# Nanobody Design Against a Myxococcales Transcriptional Repressor

What is the target? It is a transcriptional repressor from a Myxococcales bacterium, a protein of the kind that binds DNA and keeps genes switched off. The sequence used here may be only one domain of it.

Target sequence: MAKRSTRQKRAIEQVLHHARGPLSARQIQAKASELCGSLSLATVYRIVATGAEAGDLVTVHLEDNVTRYEDKNRKHHHHFLCEDCEEVIDIQLPCETLAHRLPEGYAVTRHEITLYGRCAECA

Where does the binder sit? The site combines a helical face, with R26, Q27, Q29, A30, K31, E34 and L41, and a patch of strand and loop carrying E83, D84, C85, E86, E87, E121 and C122. Acids dominate the second part, while R26 and K31 add positive charge to the first. The binder is a nanobody, which reaches the target through three loops, CDR1, CDR2 and CDR3.

Starting binder sequence: QVQLQESGGGLVAAGGSLRLSCAASGNTDIIGQMGWYRQAPGKERELVASIFRSGRAAYADSVKGRFTISRDNAKNTVYLAMASLKPEDTAVYYCAAQDFGGRPSRYLLLDKVSYWGQGTQVTVSS

Predicted starting complex, target first:
Amino acid sequence: MAKRSTRQKRAIEQVLHHARGPLSARQIQAKASELCGSLSLATVYRIVATGAEAGDLVTVHLEDNVTRYEDKNRKHHHHFLCEDCEEVIDIQLPCETLAHRLPEGYAVTRHEITLYGRCAECA
Amino acid sequence: QVQLQESGGGLVAAGGSLRLSCAASGNTDIIGQMGWYRQAPGKERELVASIFRSGRAAYADSVKGRFTISRDNAKNTVYLAMASLKPEDTAVYYCAAQDFGGRPSRYLLLDKVSYWGQGTQVTVSS
């Protein structure tokens, strides 16, 4: 009913708010079901699609062709993808030196950096 | 949901080889790490080997150098090639899998297993 749908939406929002990086629908399902109980993948897709359409969530696409979602208010520049567990975490890199490596007169308007490797849990 | 089906068990002489297979069916997209456990009579179920979707494997010390785990992600199948078999390898071998809901770890730990197969008997005669 309406209260169960609200619990499911709240659980998904909480999972995304506390995540270390963008999550796939399957990761959201698994983590949110620990908070709200039974949660189908179809319900997760519906809720995250609605949130993305509303501008509350941002989609993230990396080279593995898995759509991931994050809270619009997350502050991050870059990502690390664990090749074993497929988790993505937000990382902070010193980006201010990038312009120093360009020819004179070139200006950076945006950049995107993703690192690939093994997280501490899978090492 | 997810069903795991083992095959390839049987009776083999010491020093021999066997190859176990485990095919996953159902909602296989949620499967992360897979592996093999075994349980000998009167003993607790123990990890034999596990493997990430990436193909990176981990082994119990007792089987290193003799057993090789591999997986075919397109077929949703995991294999255990067993060589130089010893009588102490006699056990029921269980296929195991973790879904993405579990916390990741280097090994597929017992309390992280989401799905089990029914088991296949391996008997190594002296």

Both chains are numbered sequentially as shown, not by an antibody scheme. Every structure here is modelled, and every effect described rests on a structure prediction model's own estimate of the interface, not on a laboratory measurement. Each design mutates the incumbent, meaning the best design so far, which at first is the starting nanobody.

## 1. S105K

S105 lies in the binder's CDR3 and makes only slight contact with the target's E121. The mutation puts a long, positively charged lysine there. Does it tend to improve binding to the target, or to spoil it?

It is predicted to spoil it, and the incumbent stays. The model finds no placement for K105 that it trusts. Opposite charge near E121 might have been expected to help, so perhaps the larger side chain is hard to accommodate where a small serine sat.

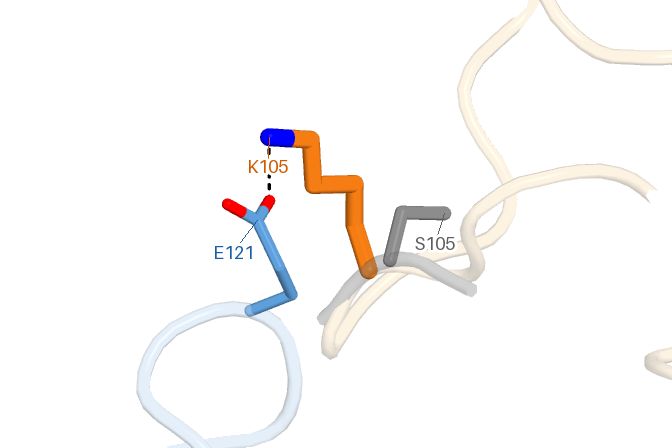
Close-up of S105K near target residue E121, with the old side chain in gray, the new one in orange and the target in blue. The close-ups each come from a single predicted structure, whose polar contacts are dashed; only those that persist from model to model count as bonds in the text.

## 2. D29I

D29, in the binder's CDR1, forms a salt bridge with the target's R26. Isoleucine cannot do that. If the D29I design were built, would it beat the incumbent?

Probably not; the prediction has the two about even, so the incumbent is kept. I29 now rests against R26 and L41. Greasy contact, notably with L41, may roughly repay the lost charge pairing.

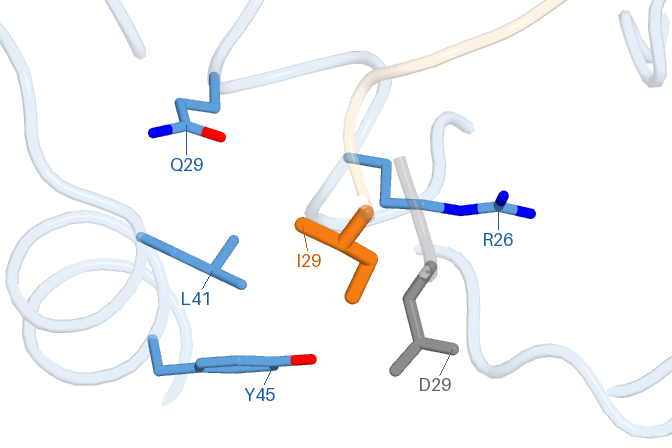
Close-up of D29I with target residues R26, Q29, L41 and Y45.

## 3. R56K/P104R

R56, in CDR2, is busy: it pairs with the target's D84 by charge, hydrogen-bonds to the backbone of C122, and lies against D84 and R118, the latter a like charge. P104, in CDR3, sits against C85. The first mutation keeps the positive charge; the second swaps a compact, rigid residue for a long charged one. What is their joint effect on binding?

Unfavourable: predicted binding suffers, and the incumbent remains. Neither new side chain settles into a reliable position. Lysine has fewer hydrogen-bonding groups than arginine, which may matter at so crowded a spot, but the two mutations came together and the loss cannot be assigned to either.

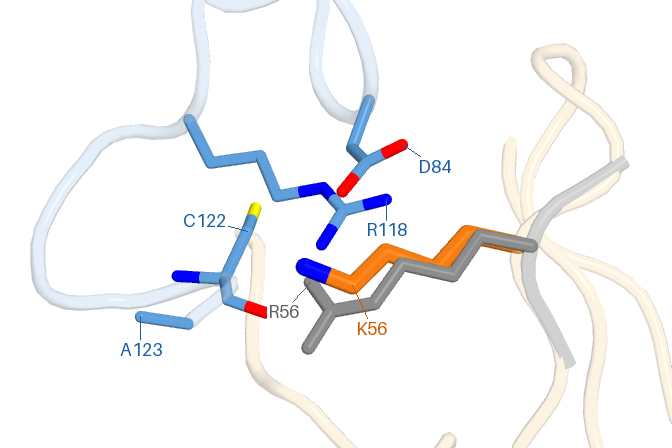
Close-up of R56K, laid onto the earlier design's pose, with target residues D84, R118, C122 and A123.

## 4. I30Q/F52L

I30, in CDR1, grazes the target's R26. F52, in CDR2, lies against D84 and C122. One mutation makes a greasy residue polar; the other replaces an aromatic ring with a smaller greasy side chain. Is binding preserved, improved or reduced?

Reduced, according to the prediction, so nothing is carried forward. The modelled contacts of both new residues are too uncertain to read. Leucine offers less surface than phenylalanine, a plausible contributor, though this design cannot separate it from I30Q.

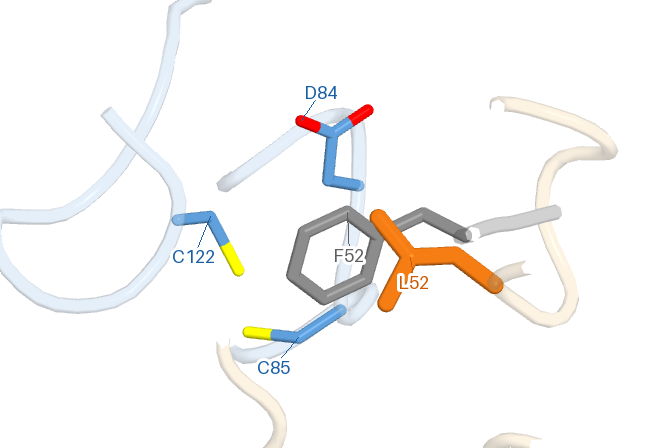
Close-up of F52L with target residues D84, C85 and C122.

## 5. D29W/F52L

The incumbent still has D29 paired with the target's R26 and F52 against D84 and C122. Here D29 becomes a large aromatic tryptophan, and F52 again becomes leucine. How would this pair change the interaction with the target?

It is expected to weaken it, and the incumbent holds. Again the model commits to no position for either side chain. F52L now appears in two weaker designs, which hints that the ring at 52 matters, but it had a partner both times.

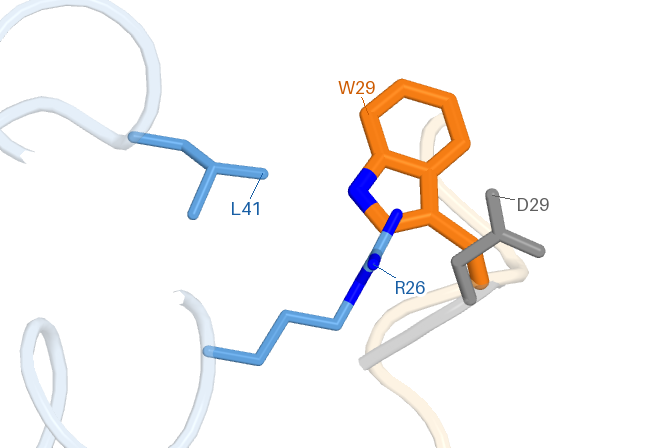
Close-up of D29W, laid onto the earlier design's pose, with target residues R26 and L41.

## 6. F100K

F100, in CDR3, lies against the target's R26 and E86. Lysine removes the aromatic ring and adds a positive charge. Is this harmful or helpful to the complex?

Harmful, on the model's estimate, and the incumbent is unchanged. K100 has no dependable contacts. With a single mutation, the loss belongs to this position: giving up the ring's broad surface, and placing a positive charge near R26, probably costs more than any attraction to E86 returns.

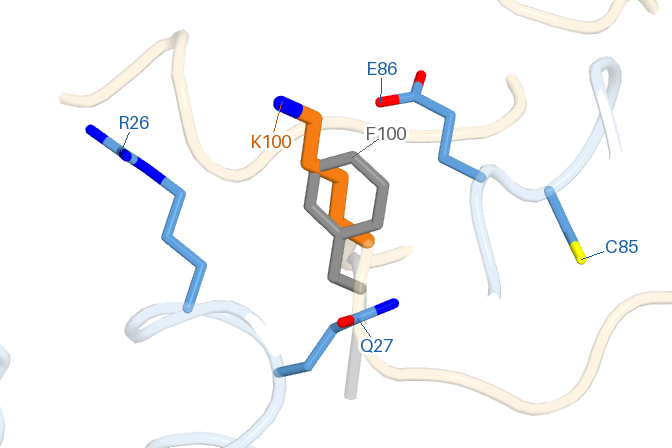
Close-up of F100K, laid onto the earlier design's pose, with target residues R26, Q27, C85 and E86.

## 7. F100Y/R106P

F100 still covers the target's R26 and E86. R106, further along CDR3, joins its backbone to the backbone of E121 by a hydrogen bond. Tyrosine keeps a ring and adds a hydroxyl; proline stiffens the chain and has no backbone N–H. Would the pair improve binding or spoil it?

The prediction is that it would spoil it, so the incumbent stays in place. Neither new residue is placed with confidence. Proline may disturb the backbone link to E121, but F100Y is not cleared of blame, since it was not tried alone.

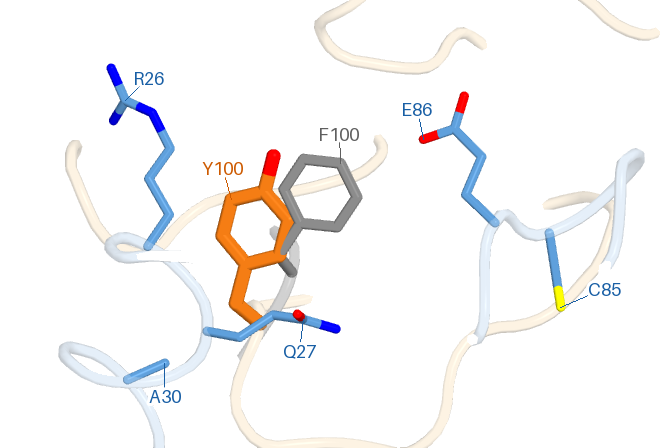
Close-up of F100Y with target residues R26, Q27, A30, C85 and E86.

## 8. R106N

This design changes R106 alone. In the incumbent its one noted link to the target is the backbone hydrogen bond with E121. Asparagine is shorter and uncharged. Were it built, would this design overtake the incumbent?

Probably not; it is predicted to fall short. The model gives N106 no clear contacts. Asparagine could in principle keep a backbone bond, so the contacts do not explain the loss. They show only that the arginine is preferred here for some reason beyond that bond.

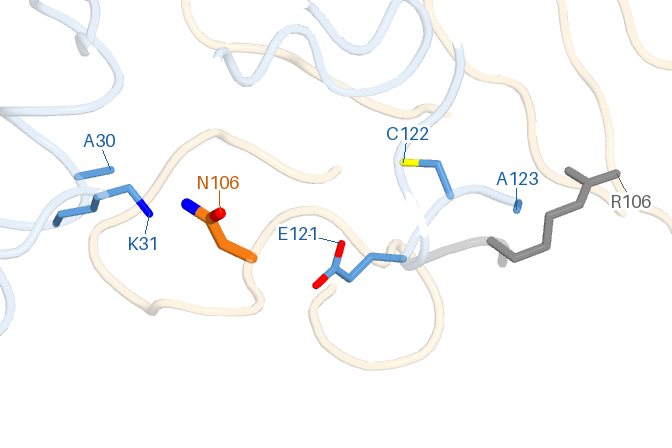
Close-up of R106N, laid onto the earlier design's pose, with target residues A30, K31, E121, C122 and A123.

## 9. S105G/R106L

Two CDR3 neighbours change at once. S105 lightly meets the target's E121, and R106 bonds to E121 through its backbone. Glycine removes a side chain and loosens the loop; leucine trades charge for grease. What does the pair do to binding?

The effect is unfavourable: computed binding declines, and the incumbent survives. No trustworthy contacts appear at either position. Added flexibility from glycine may play a part, as may the loss of arginine, and this design cannot tell them apart.

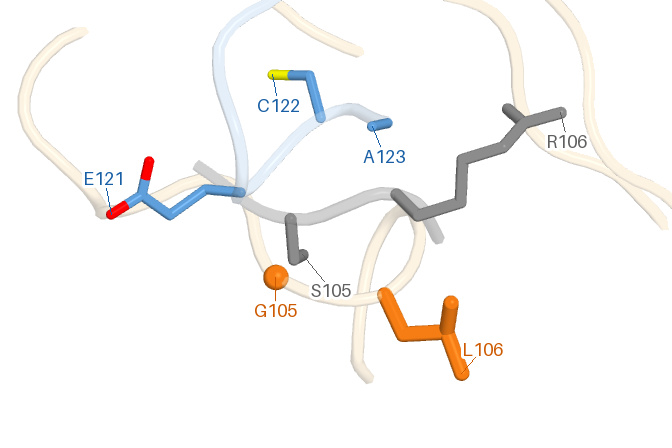
Close-up of R106L and S105G, laid onto the earlier design's pose, with target residues E121, C122 and A123.

## 10. S54N

S54, in CDR2, hydrogen-bonds to the target's D84. Asparagine is a little longer and ends in an amide. After this mutation, is binding improved, reduced or preserved?

Improved, the model predicts, and S54N becomes part of the new incumbent. N54 keeps the hydrogen bond to D84 and adds one to the backbone of E83, while I30 now lies against Q29. The longer polar side chain can probably serve two partners where serine served one.

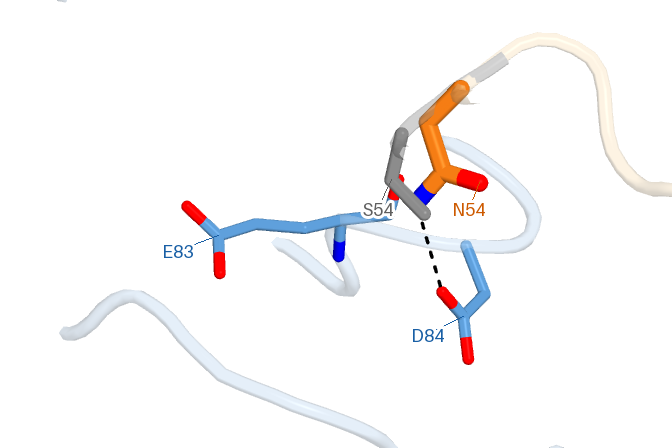
Close-up of S54N with target residues E83 and D84.

## 11. D99S/G101A

Both positions are in CDR3. D99 sits near the target's E34, acid beside acid. G101 makes light contact with A30, K31 and E34. Serine removes the negative charge, and alanine adds one methyl group. How would this alter the interaction?

It is predicted to strengthen it, and both mutations are carried forward. S99 only brushes A30, while A101 now sits firmly against A30, K31 and E34; P104 also gains contact with C122. Relief of the repulsion and the extra methyl contact are both likely helpers, but their shares are unknown.

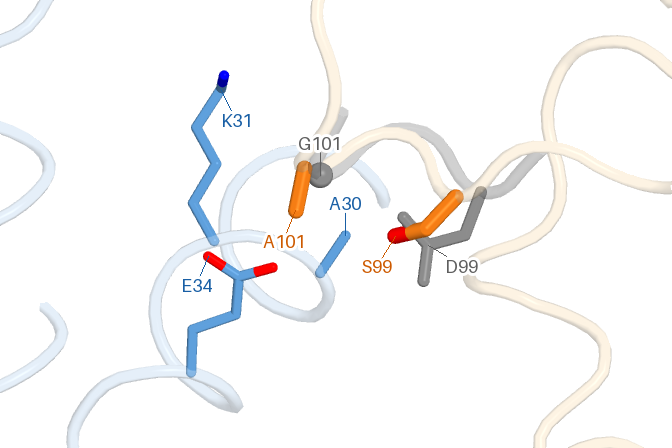
Close-up of G101A and D99S with target residues A30, K31 and E34.

## 12. R53Y/K112R

R53, in CDR2, has a salt bridge with the target's E86 but also lies close to R26, a like charge. K112, in CDR3, has no steady contact. The mutations bring in a tyrosine and a different positive residue. Are they helpful or harmful to the complex?

Helpful, by the model's reckoning, and together they form the new incumbent. Y53 hydrogen-bonds to R26 and lies against it, and R112 forms a salt bridge with E121. Elsewhere, F52 reaches C85 and N54 shifts its bonding to the backbone of D84 and touches E86, while F100 loses E86 and D29 no longer rests on R26. Removing the clash of charges at R26 and gaining a pairing at E121 may both contribute, though neither is isolated.

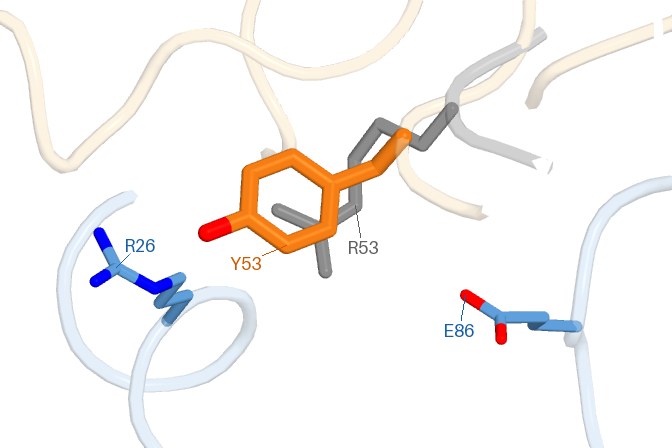
Close-up of R53Y with target residues R26 and E86.

## 13. Y53R/P104I

Y53 now bonds to the target's R26, and P104 lies against C85 and E87. This design restores the arginine at 53 and puts a flexible, greasy isoleucine at 104. Does the combination tend to improve binding or spoil it?

It seems to do neither: predicted binding is about the same, and the incumbent is retained. R53 regains its salt bridge with E86 along with its awkward closeness to R26, and I104 keeps C85 but not E87. The contact with E86 may offset what the tyrosine gave.

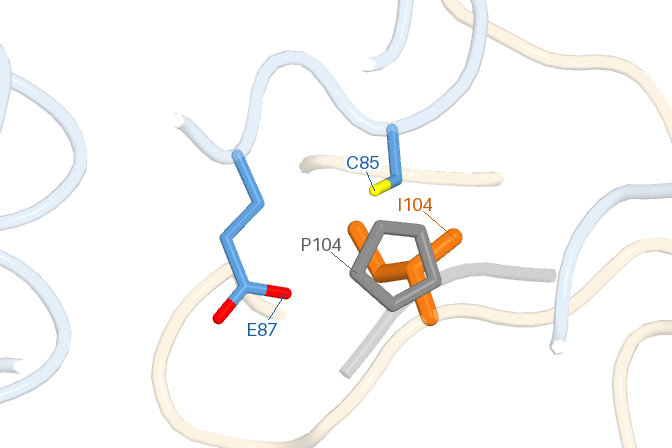
Close-up of P104I with target residues C85 and E87.

## 14. P104I

Here the isoleucine comes alone, with Y53 left in place. P104 again starts against the target's C85 and E87. Would this design, if made, beat the incumbent?

Most likely not; it is predicted to fall far short. I104 has no position the model will vouch for. The same residue was tolerated beside R53, so its effect appears to depend on position 53, and the contacts do not say why.

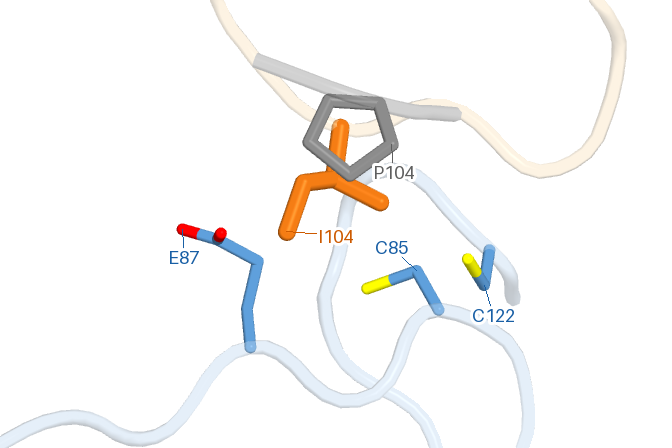
Close-up of P104I, laid onto the earlier design's pose, with target residues C85, E87 and C122.

## 15. S99D/P104V

S99 brushes the target's A30, and P104 holds its place against C85 and E87. One mutation brings back the aspartate at 99; the other tries valine, smaller than isoleucine but also greasy. What is the effect on binding?

Strongly unfavourable: the computed binding drops far below the incumbent, which stands. Neither side chain is reliably placed. An acid returning near E34 could hurt, and so could the loss of proline; the pairing leaves both possible.

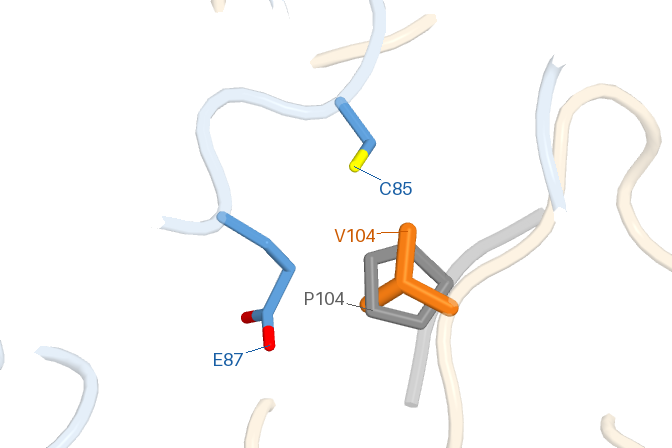
Close-up of P104V, laid onto the earlier design's pose, with target residues C85 and E87.

## Which design is the overall best?

It is the incumbent from design 12, carrying R53Y, S54N, D99S, G101A and K112R. It is predicted to be far better than the starting nanobody, with moderate confidence in its modelled interface.

Final binder sequence: QVQLQESGGGLVAAGGSLRLSCAASGNTDIIGQMGWYRQAPGKERELVASIFYNGRAAYADSVKGRFTISRDNAKNTVYLAMASLKPEDTAVYYCAAQSFAGRPSRYLLLDRVSYWGQGTQVTVSS

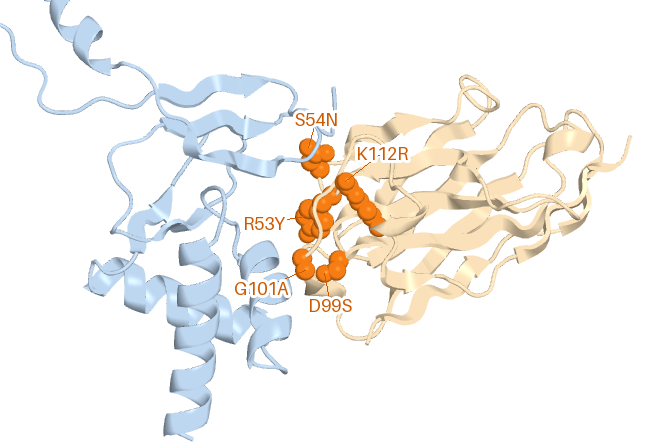
The whole final complex, with the target in pale blue, the binder in pale orange and the side chains that differ from the start as orange spheres.

## What does this target want from a binder?

In CDR2, the predictions favor side chains that suit an acidic loop. Asparagine at 54 is the clearest gain, since it was tested alone and bonds to the E83–D84 stretch. Arginine at 56 pairs with D84 and is worth keeping, though its replacement by lysine was tried only alongside another mutation. Phenylalanine at 52 covers D84, C85 and C122; leucine there accompanied two losses, never alone. Position 53 accepts tyrosine, which engages R26, or arginine, which engages E86, but the choice affects what position 104 tolerates.

In CDR3, an aromatic residue at 100 is favored beside R26, and lysine is best avoided. Near A30, K31 and E34, a small alanine at 101 and no acid at 99 look sensible, though the two arrived together. Proline at 104 is the safest choice against C85 and E87 when tyrosine is at 53. Serine at 105 should not become lysine, and arginine at 106 should not become asparagine. E121 appears to welcome positive charge from R103 and R112, but the failure of lysine at 105 suggests that where the charge sits matters as much as its sign.

In CDR1, position 29 is more forgiving: aspartate pairs with R26, and isoleucine does about as well. I30 touches Q29 and A30, and a greasy residue there seems reasonable, though its one replacement was never tested alone.